K77 is a lysine on a strand of the target, and it shares its neighborhood with both acid and grease. The site also holds D54, D83 and D86, which are negatively charged, and M60, V85, L87 and V89, which are hydrophobic. A binder here has to satisfy charge, polarity and oily surface together.

The target is TusB, a sulfurtransferase complex subunit from Psychromonas; its relatives help relay sulfur for tRNA modification. The binder is a nanobody, which usually grips through three loops, CDR1, CDR2 and CDR3. Nothing here was made or tested in a laboratory: every structure and every binding outcome is a computed prediction.

Target sequence: MSILHTINTSPFQTHALQQCLSLFSEQDSLLLIEDAVIAVQAKHSLFAQLQRIDQAGRLMVLTSDLEARGIENKIGKSCSYTDFVDLIVSHNSQMAW

Starting binder sequence: QVQLQESGGGLVQAGGSLRLSCAASGTTISSLNIGWYRQAPGKQREWVAGIYRLGTTLYADFVKGRFTISRDNAKNTVFLQMNSLKPEDTAVYYCNRGGGGLLPGSDPWGKGTQVTVSS

Structure prediction before any mutation:
């Protein structure tokens, strides 16, 4: 069973990303939206875990939220809203944090 | 029974191109997430590129800009176009369906297709 995890808060604002990673399995994917997109910059303790997820092709970040915040992602594959829909339908379930 | 068959490998000189095919039977290719993987002698198998059900594509950093994954629903086939090939791309290439993402699920690996790049 695969889960698409979506995170919408910064790792500096909440523990959502940390809690998500504690339940994250090898078949899951992680999508960062809204303020969570700041996590693709290398200034927090969870960055190494995100790098491993990215190297496996399972870390995505919403392009419109990066652009809105002026962020160039160091990790993660930028995805459009259309790509987000594809990610939802391509996983067995979705979990919003 | 869902089955995937790799083909299209061969011997090519550095700088050349090959197109690999992953043909599906027993299901419609558009209902699958498909990944390409490769394994060189003495190395672990590594993910190369993938395509999700609705068409989103992803690439490993080491092949970005040189390889293009695509899908032809009429042929029930996913392709990997490999351009600007290098000797380090020499490997057996495999396709497999994901278990919900692009990582391989529990399906057994096929025979693969050999790609050999000479200098």
């Amino acid at each position: 069973m695969s889960i698409l995890h979506t995170i919408n808060t910064s790792p500096f604002q909440t523990h959502a990303l940390q809690q998500c990673l504690s339940l994250f399995s090898e078949q899951d994917s992680l999508l960062l939206i809204e303020d969570a997109v700041i996590a693709v910059q290398a200034k927090h303790s969870l960055f190494a875990q995100l790098q491993r997820i990215d190297q496996a092709g399972r870390l995505m970040v919403l392009t419109s939220d990066l652009e809105a915040r002026g962020i160039e992602n160091k990790i993660g594959k930028s995805c459009s809203y259309t790509d987000f829909v594809d990610l939802i339908v391509s996983h067995n379930s979705q979990m919003a944090w | 029974q869902v089955q995937l068959q790799e083909s299209g490998g061969g011997l090519v000189q550095a700088g050349g191109s090959l197109r690999l095919s992953c043909a599906a039977s027993g299901t419609t290719i558009s209902s699958l997430n498909i990944g390409w993987y490769r394994q060189a002698p003495g190395k672990q198998r590594e993910w190369v590129a993938g395509i999700y059900r609705l068409g989103t594509t992803l690439y490993a950093d080491f092949v970005k800009g040189r390889f293009t994954i695509s899908r032809d629903n009429a042929k029930n086939t996913v392709f990997l176009q490999m351009n600007s090939l290098k000797p380090e791309d020499t490997a057996v290439y495999y396709c497999n369906r994901g278990g919900g993402g692009l990582l391989p699920g529990s399906d057994p690996w096929g025979k693969g297709t050999q790609v050999t790049v000479s200098s």

Residues are numbered sequentially along each chain, not by an antibody scheme. Each mutant is compared with the incumbent, the best design so far, which at first is the starting binder.

**Mutant L32I, G99P**

Problem: The binder's L32 is in CDR1 and G99 in CDR3. The incumbent has no dependable predicted placement on the target, so neither residue has contacts to list. L32 becomes isoleucine and G99 becomes proline. Does the mutant bind better or worse than the incumbent?

Solution: Worse; binding is predicted to drop, and the starting binder stays the incumbent. The mutant has no dependable placement either. Proline is much more rigid than glycine, which may hamper CDR3, but the two mutations are not separated.

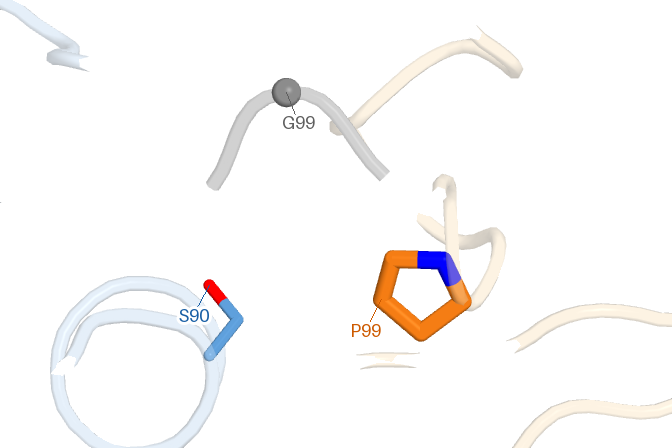
Close-up of G99P with target residue S90, the old binder laid onto the new pose; old side chain gray, new one orange, target blue. Only one of the repeated predictions is pictured each time, with dashes for its possible hydrogen bonds; only those that persist from model to model count as bonds in the text.

**Mutant G100H**

Problem: G100 lies in the binder's CDR3, and its contacts are still unknown. Histidine puts a ring where there was no side chain. How would G100H change the interaction with the target?

Solution: It is predicted to weaken it, so the incumbent is unchanged. No trustworthy contacts appear for H100. The likely problem is bulk at a position that had none.

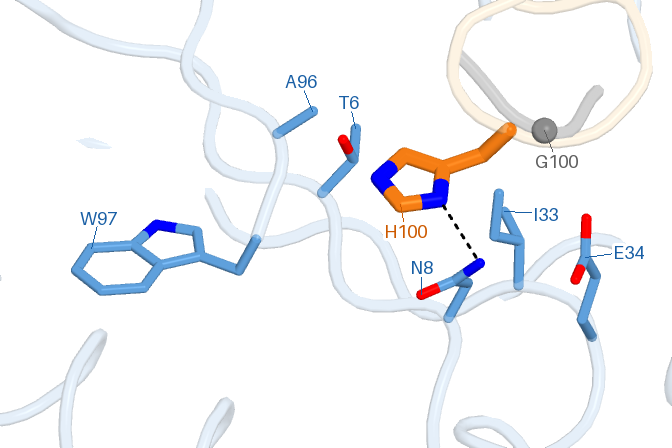
Close-up of G100H with target residues T6, N8, I33, E34, A96 and W97, the old binder laid onto the new pose.

**Mutant L58K**

Problem: L58 sits in the binder's CDR2, with no reliable contacts in the incumbent. The mutation trades an oily side chain for a positively charged one. Pick the right word for the predicted binding: stronger or weaker?

Solution: Weaker, and L58 is kept. K58 has no reliable contacts to inspect. A plausible reason is that this position prefers a hydrophobic side chain to a charge.

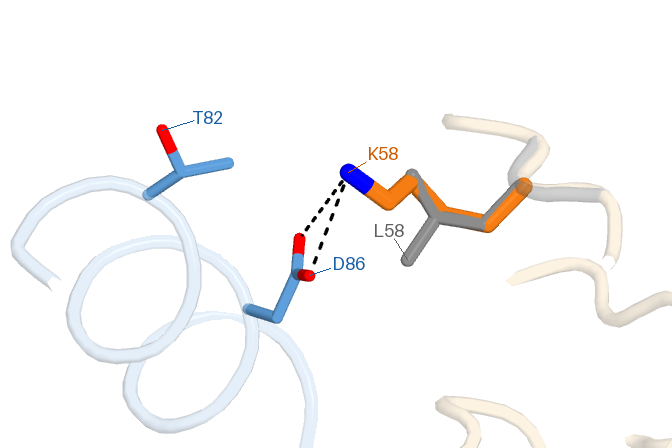
Close-up of L58K with target residues T82 and D86, the old binder laid onto the new pose.

**Mutant G100T**

Problem: Here the binder's G100, in CDR3 and without known contacts, becomes threonine, which is smaller than histidine but branched. Does this mutant bind better or worse than the incumbent?

Solution: Worse; predicted binding falls, and G100 remains. T100 gains no contact that can be trusted. Its branched side chain may still be too bulky here.

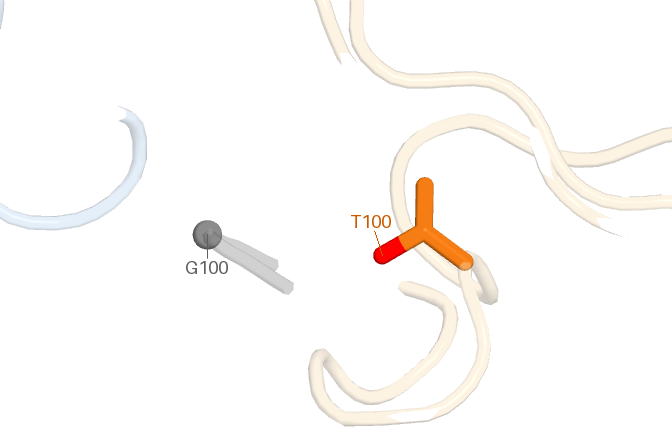
Close-up of G100T, the old binder laid onto the new pose, with no target residue close enough to be drawn.

**Mutant R53F**

Problem: R53 is a positively charged residue in the binder's CDR2, and its partners are not yet known. Phenylalanine replaces it with an uncharged aromatic ring. How would R53F change the interaction?

Solution: It is expected to weaken it, so R53 stays. F53 has no dependable contacts. The mutation gives up both a positive charge and hydrogen-bonding ability, a likely cost beside a site with several acids.

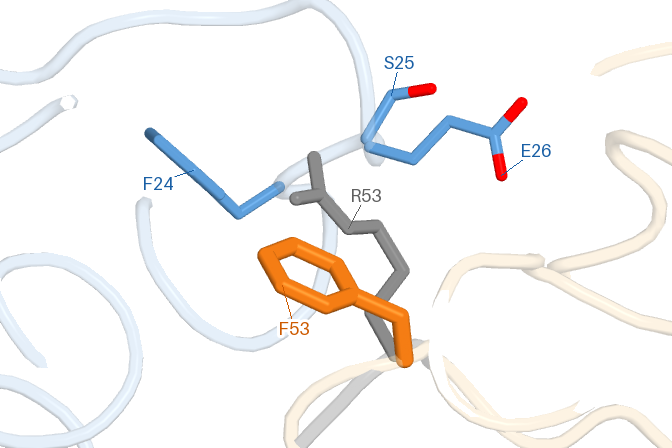
Close-up of R53F with target residues F24, S25 and E26, the old binder laid onto the new pose.

**Mutant G101H**

Problem: G101 is another glycine in the binder's CDR3, again with no established contacts. The mutation adds a histidine ring. Is predicted binding stronger or weaker?

Solution: Weaker; the incumbent holds. H101 has no reliable contacts, so the structure does not explain the loss. Added bulk in this loop is a reasonable suspect.

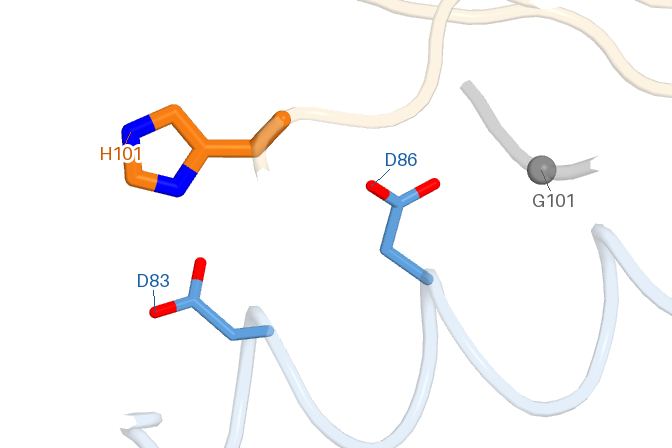
Close-up of G101H with target residues D83 and D86, the old binder laid onto the new pose.

**Mutant G100A**

Problem: The binder's G100 in CDR3, still without known contacts, becomes alanine, a gain of a single methyl group. Does the mutant bind better or worse than the incumbent?

Solution: Far better; binding is predicted to improve greatly, and G100A becomes the new incumbent. The model now places the binder with confidence, and A100 lightly touches the target's A56, G57 and R58. Alanine is less flexible than glycine yet still small, which may steady the loop without crowding it.

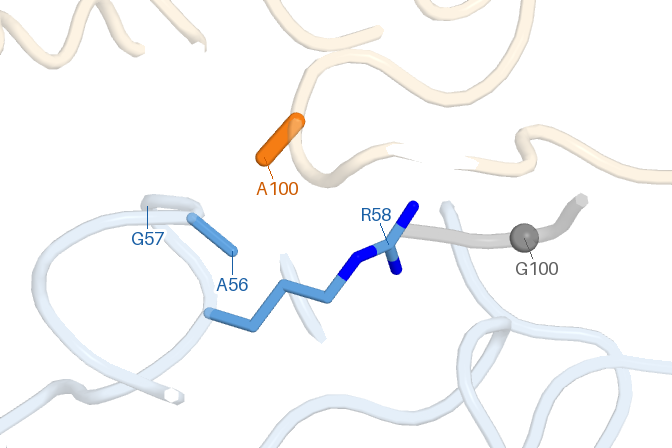
Close-up of G100A with target residues A56, G57 and R58, the old binder laid onto the new pose.

**Mutant Y52L**

Problem: Y52, in the binder's CDR2, packs against the target's L87 and S90. Leucine is also hydrophobic but has no ring or hydroxyl. How would Y52L change the interaction?

Solution: It likely wouldn't change it; predicted binding is about the same, and the incumbent keeps Y52. L52 still packs on L87 and S90 and adds D86. Elsewhere, R53 loses its backbone hydrogen bond to S90, and L58 loses its packing on M60. Retained hydrophobic contact probably offsets these losses.

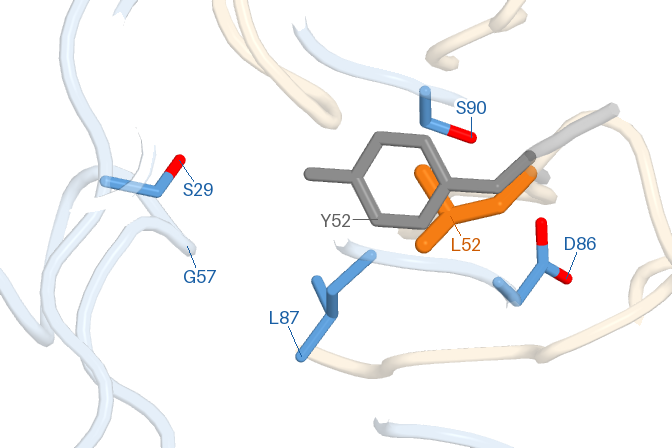
Close-up of Y52L with target residues S29, G57, D86, L87 and S90.

**Mutant R53H, G98E**

Problem: In the binder's CDR2, R53 makes backbone hydrogen bonds to the target's D86 and S90. Its side chain hydrogen-bonds to the backbone of V89, and it packs on S90. G98, in CDR3, has no steady contact. They become histidine and glutamate. Is predicted binding stronger or weaker?

Solution: Much weaker, so both original residues stay. The confident placement is lost, along with the contacts that could be read from it. Histidine is shorter than arginine and less reliably charged, while glutamate brings a negative charge to an acid-rich site. Either could hurt, and the pair cannot be untangled.

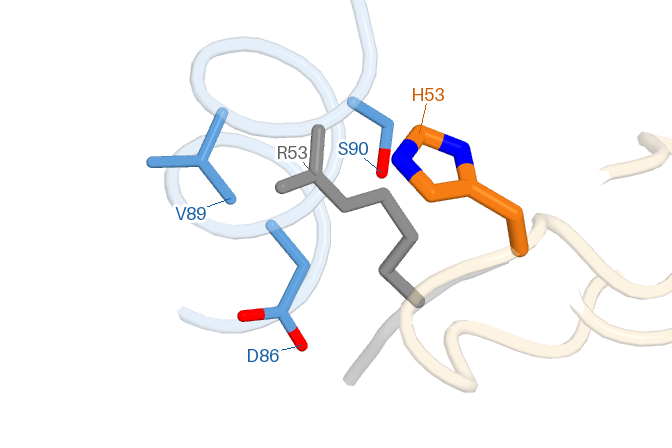
Close-up of R53H with target residues D86, V89 and S90.

**Mutant T56V, L58I**

Problem: Both binder residues are in CDR2. T56 hydrogen-bonds to the target's D83 and D86 through its side chain and to D86 through its backbone, and it packs on both acids. L58 packs on M60 and K77. Valine and isoleucine replace them. Does the mutant bind better or worse?

Solution: Far worse; predicted binding drops sharply, and the incumbent stands. No reliable placement remains. Valine cannot make threonine's side-chain hydrogen bonds, a likely cost, though L58I may contribute too.

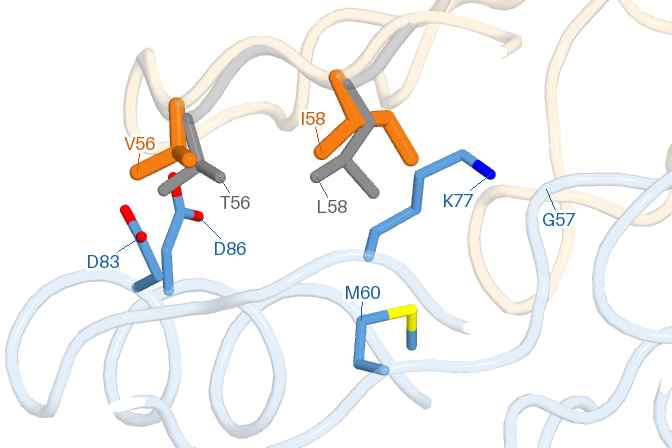
Close-up of T56V and L58I with target residues G57, M60, K77, D83 and D86, the variant laid onto the earlier design's pose.

**Mutant L54F, L103I**

Problem: L54, in the binder's CDR2, packs on the target's D86 and V89 and makes a backbone hydrogen bond to D86. L103, in CDR3, packs on E26. They become phenylalanine and isoleucine. How would this pair change the interaction?

Solution: It is predicted to weaken it greatly, so neither mutation is carried forward. Both residues lose their dependable contacts. Phenylalanine may be too large for leucine's place, but the mutant does not show which mutation is responsible.

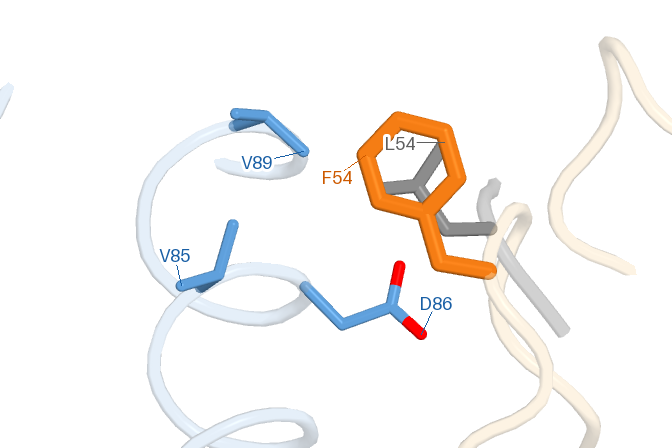
Close-up of L54F with target residues V85, D86 and V89.

**Mutant L58F, A100S**

Problem: The binder's L58, in CDR2, packs on the target's M60 and K77. A100, in CDR3, only grazes A56, G57 and R58. The mutations bring in an aromatic ring and a small hydroxyl-bearing side chain. Is predicted binding stronger or weaker?

Solution: Much stronger, and the double mutant becomes the incumbent. F58 still packs on M60 and K77, while S100 now packs on R58. A larger hydrophobic surface at 58 may help, but this result alone cannot divide the gain between the two.

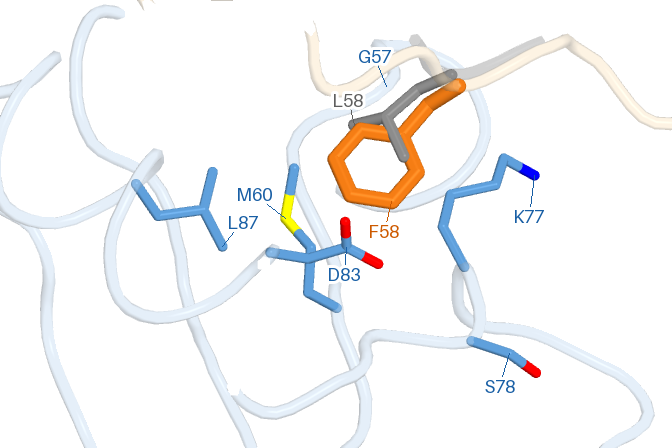
Close-up of L58F with target residues G57, M60, K77, S78, D83 and L87.

**Mutant F58R**

Problem: The binder's F58, in CDR2, packs on the target's M60 and K77. Arginine is long and positively charged. Does F58R bind better or worse than the incumbent?

Solution: Far worse; a large drop is predicted, and F58 stays. R58 of the binder has no dependable contacts. A positive charge facing K77, which is also positive, is a likely source of trouble.

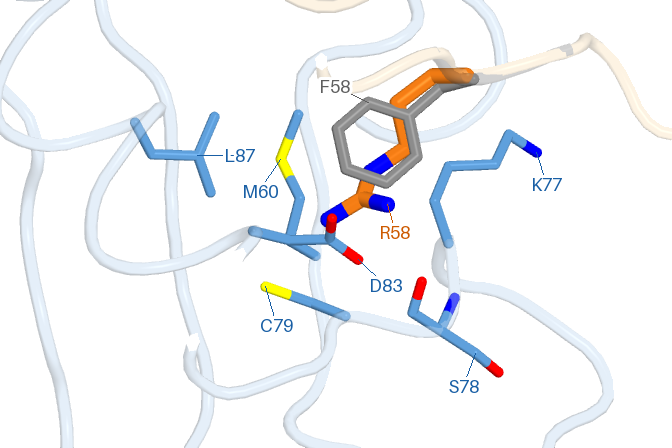
Close-up of F58R with target residues M60, K77, S78, C79, D83 and L87, the variant laid onto the earlier design's pose.

**Mutant P104D**

Problem: P104 is in the binder's CDR3 and has no steady contact with the target. Aspartate replaces a rigid, uncharged residue with a negatively charged one. How would P104D change the interaction?

Solution: It is predicted to strengthen it, and P104D joins the incumbent. Yet D104 has no steady contact either, so the contacts do not explain the gain.

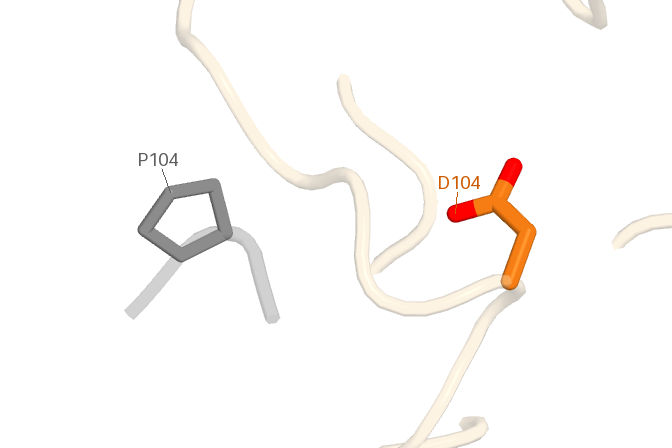
Close-up of P104D, the old binder laid onto the new pose, with no target residue close enough to be drawn.

**Mutant Y52H, L102S**

Problem: Y52, in the binder's CDR2, packs on the target's M60, L87 and S90. L102, in CDR3, has no steady contact. Histidine and serine replace them. Is predicted binding stronger or weaker?

Solution: Much weaker, so the incumbent keeps both residues. The confident placement disappears. Histidine is more polar than tyrosine and may suit M60 and L87 poorly, but L102S could share the blame.

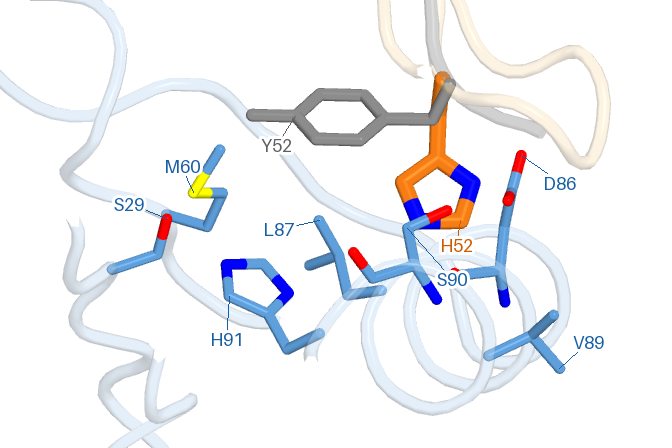
Close-up of Y52H with target residues S29, M60, D86, L87, V89, S90 and H91, the variant laid onto the earlier design's pose.

**Mutant F58L**

Problem: The binder's F58 in CDR2 packs on the target's M60 and K77. This mutation restores leucine there and leaves S100 and D104 in place. Does it bind better or worse than the incumbent?

Solution: Far worse; predicted binding falls heavily, and F58 is retained. L58 has no dependable contacts in this setting. The lost aromatic surface is the likely reason, and because the mutation is single, it shows that the incumbent relies on F58.

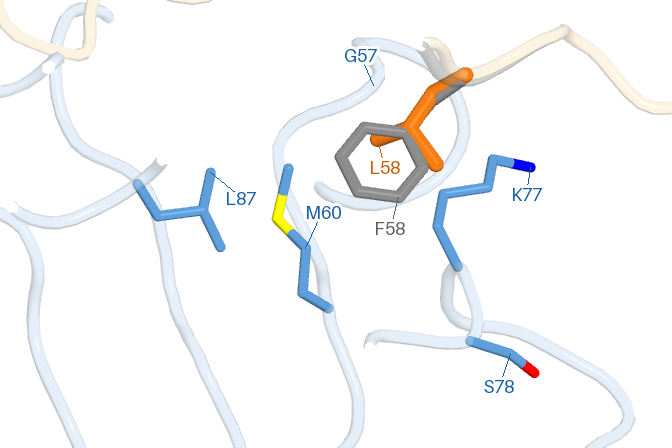
Close-up of F58L with target residues G57, M60, K77, S78 and L87, the variant laid onto the earlier design's pose.

**Mutant T56L**

Problem: The binder's T56, in CDR2, hydrogen-bonds to the target's D83 and D86 through its side chain and to D86 through its backbone, while packing on both. Leucine is larger and cannot hydrogen-bond through its side chain. How would T56L change the interaction?

Solution: It is predicted to weaken it greatly, so T56 stays. L56 keeps the backbone bond to D86 and packs on K77, D83, D86 and L87, but the side-chain bonds are gone. The binder also shifts: some contacts appear elsewhere, while W47 loses A56 and K77, and Y52 loses M60. More packing apparently does not repay the lost polar contacts.

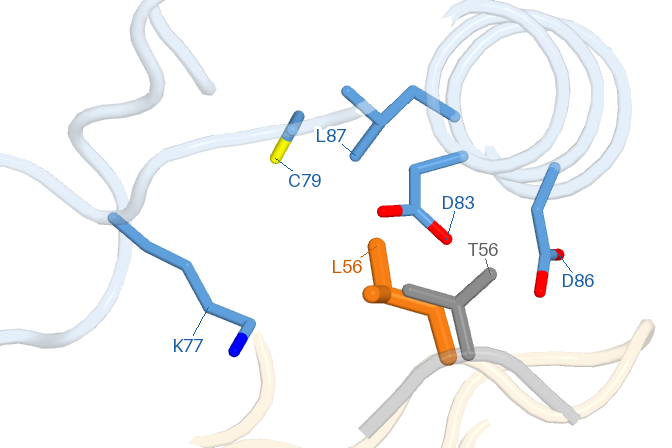
Close-up of T56L with target residues K77, C79, D83, D86 and L87.

**What this target wants**

The overall best is the P104D mutant, which differs from the starting binder by L58F, G100S and P104D. Its binding is predicted to be far better than the start's.

Final binder sequence: QVQLQESGGGLVQAGGSLRLSCAASGTTISSLNIGWYRQAPGKQREWVAGIYRLGTTFYADFVKGRFTISRDNAKNTVFLQMNSLKPEDTAVYYCNRGGSGLLDGSDPWGKGTQVTVSS

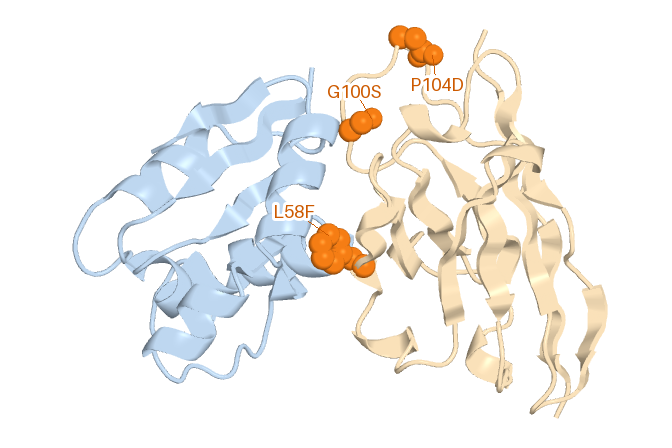
The whole final complex, target pale blue and binder pale orange, with the side chains that differ from the start as orange spheres.

CDR2 carries most of the predicted interface. At 56, the predictions favor threonine, a small side chain that can hydrogen-bond to D83 and D86; leucine alone fails, and valine fails alongside L58I. At 58, they favor phenylalanine against M60 and K77. Leucine is workable in an earlier incumbent but not in the later one, and lysine and arginine both do badly.

At 53, arginine is favored for its contacts with V89 and S90; phenylalanine is worse, and histidine fails in a pair. At 52, a hydrophobic side chain suits L87: tyrosine and leucine come out level, while histidine fails only in company. Leucine at 54 is worth keeping, though its one replacement was also paired.

In CDR3, position 100 favors something small. Alanine helps greatly and serine is accepted, whereas histidine and threonine are worse. Aspartate at 104 is favored for reasons the contacts do not reveal.

Some contacts in the final model were never challenged: N33 hydrogen-bonds to S90, W47 packs on A56, G57 and K77, and D61 forms a salt bridge with K77 despite lying near the like-charged D54. They are sensible to preserve, but their importance is untested even in prediction. Above all, the predictions advise against positive charge at 58, loss of the hydroxyl at 56, and bulk at 100.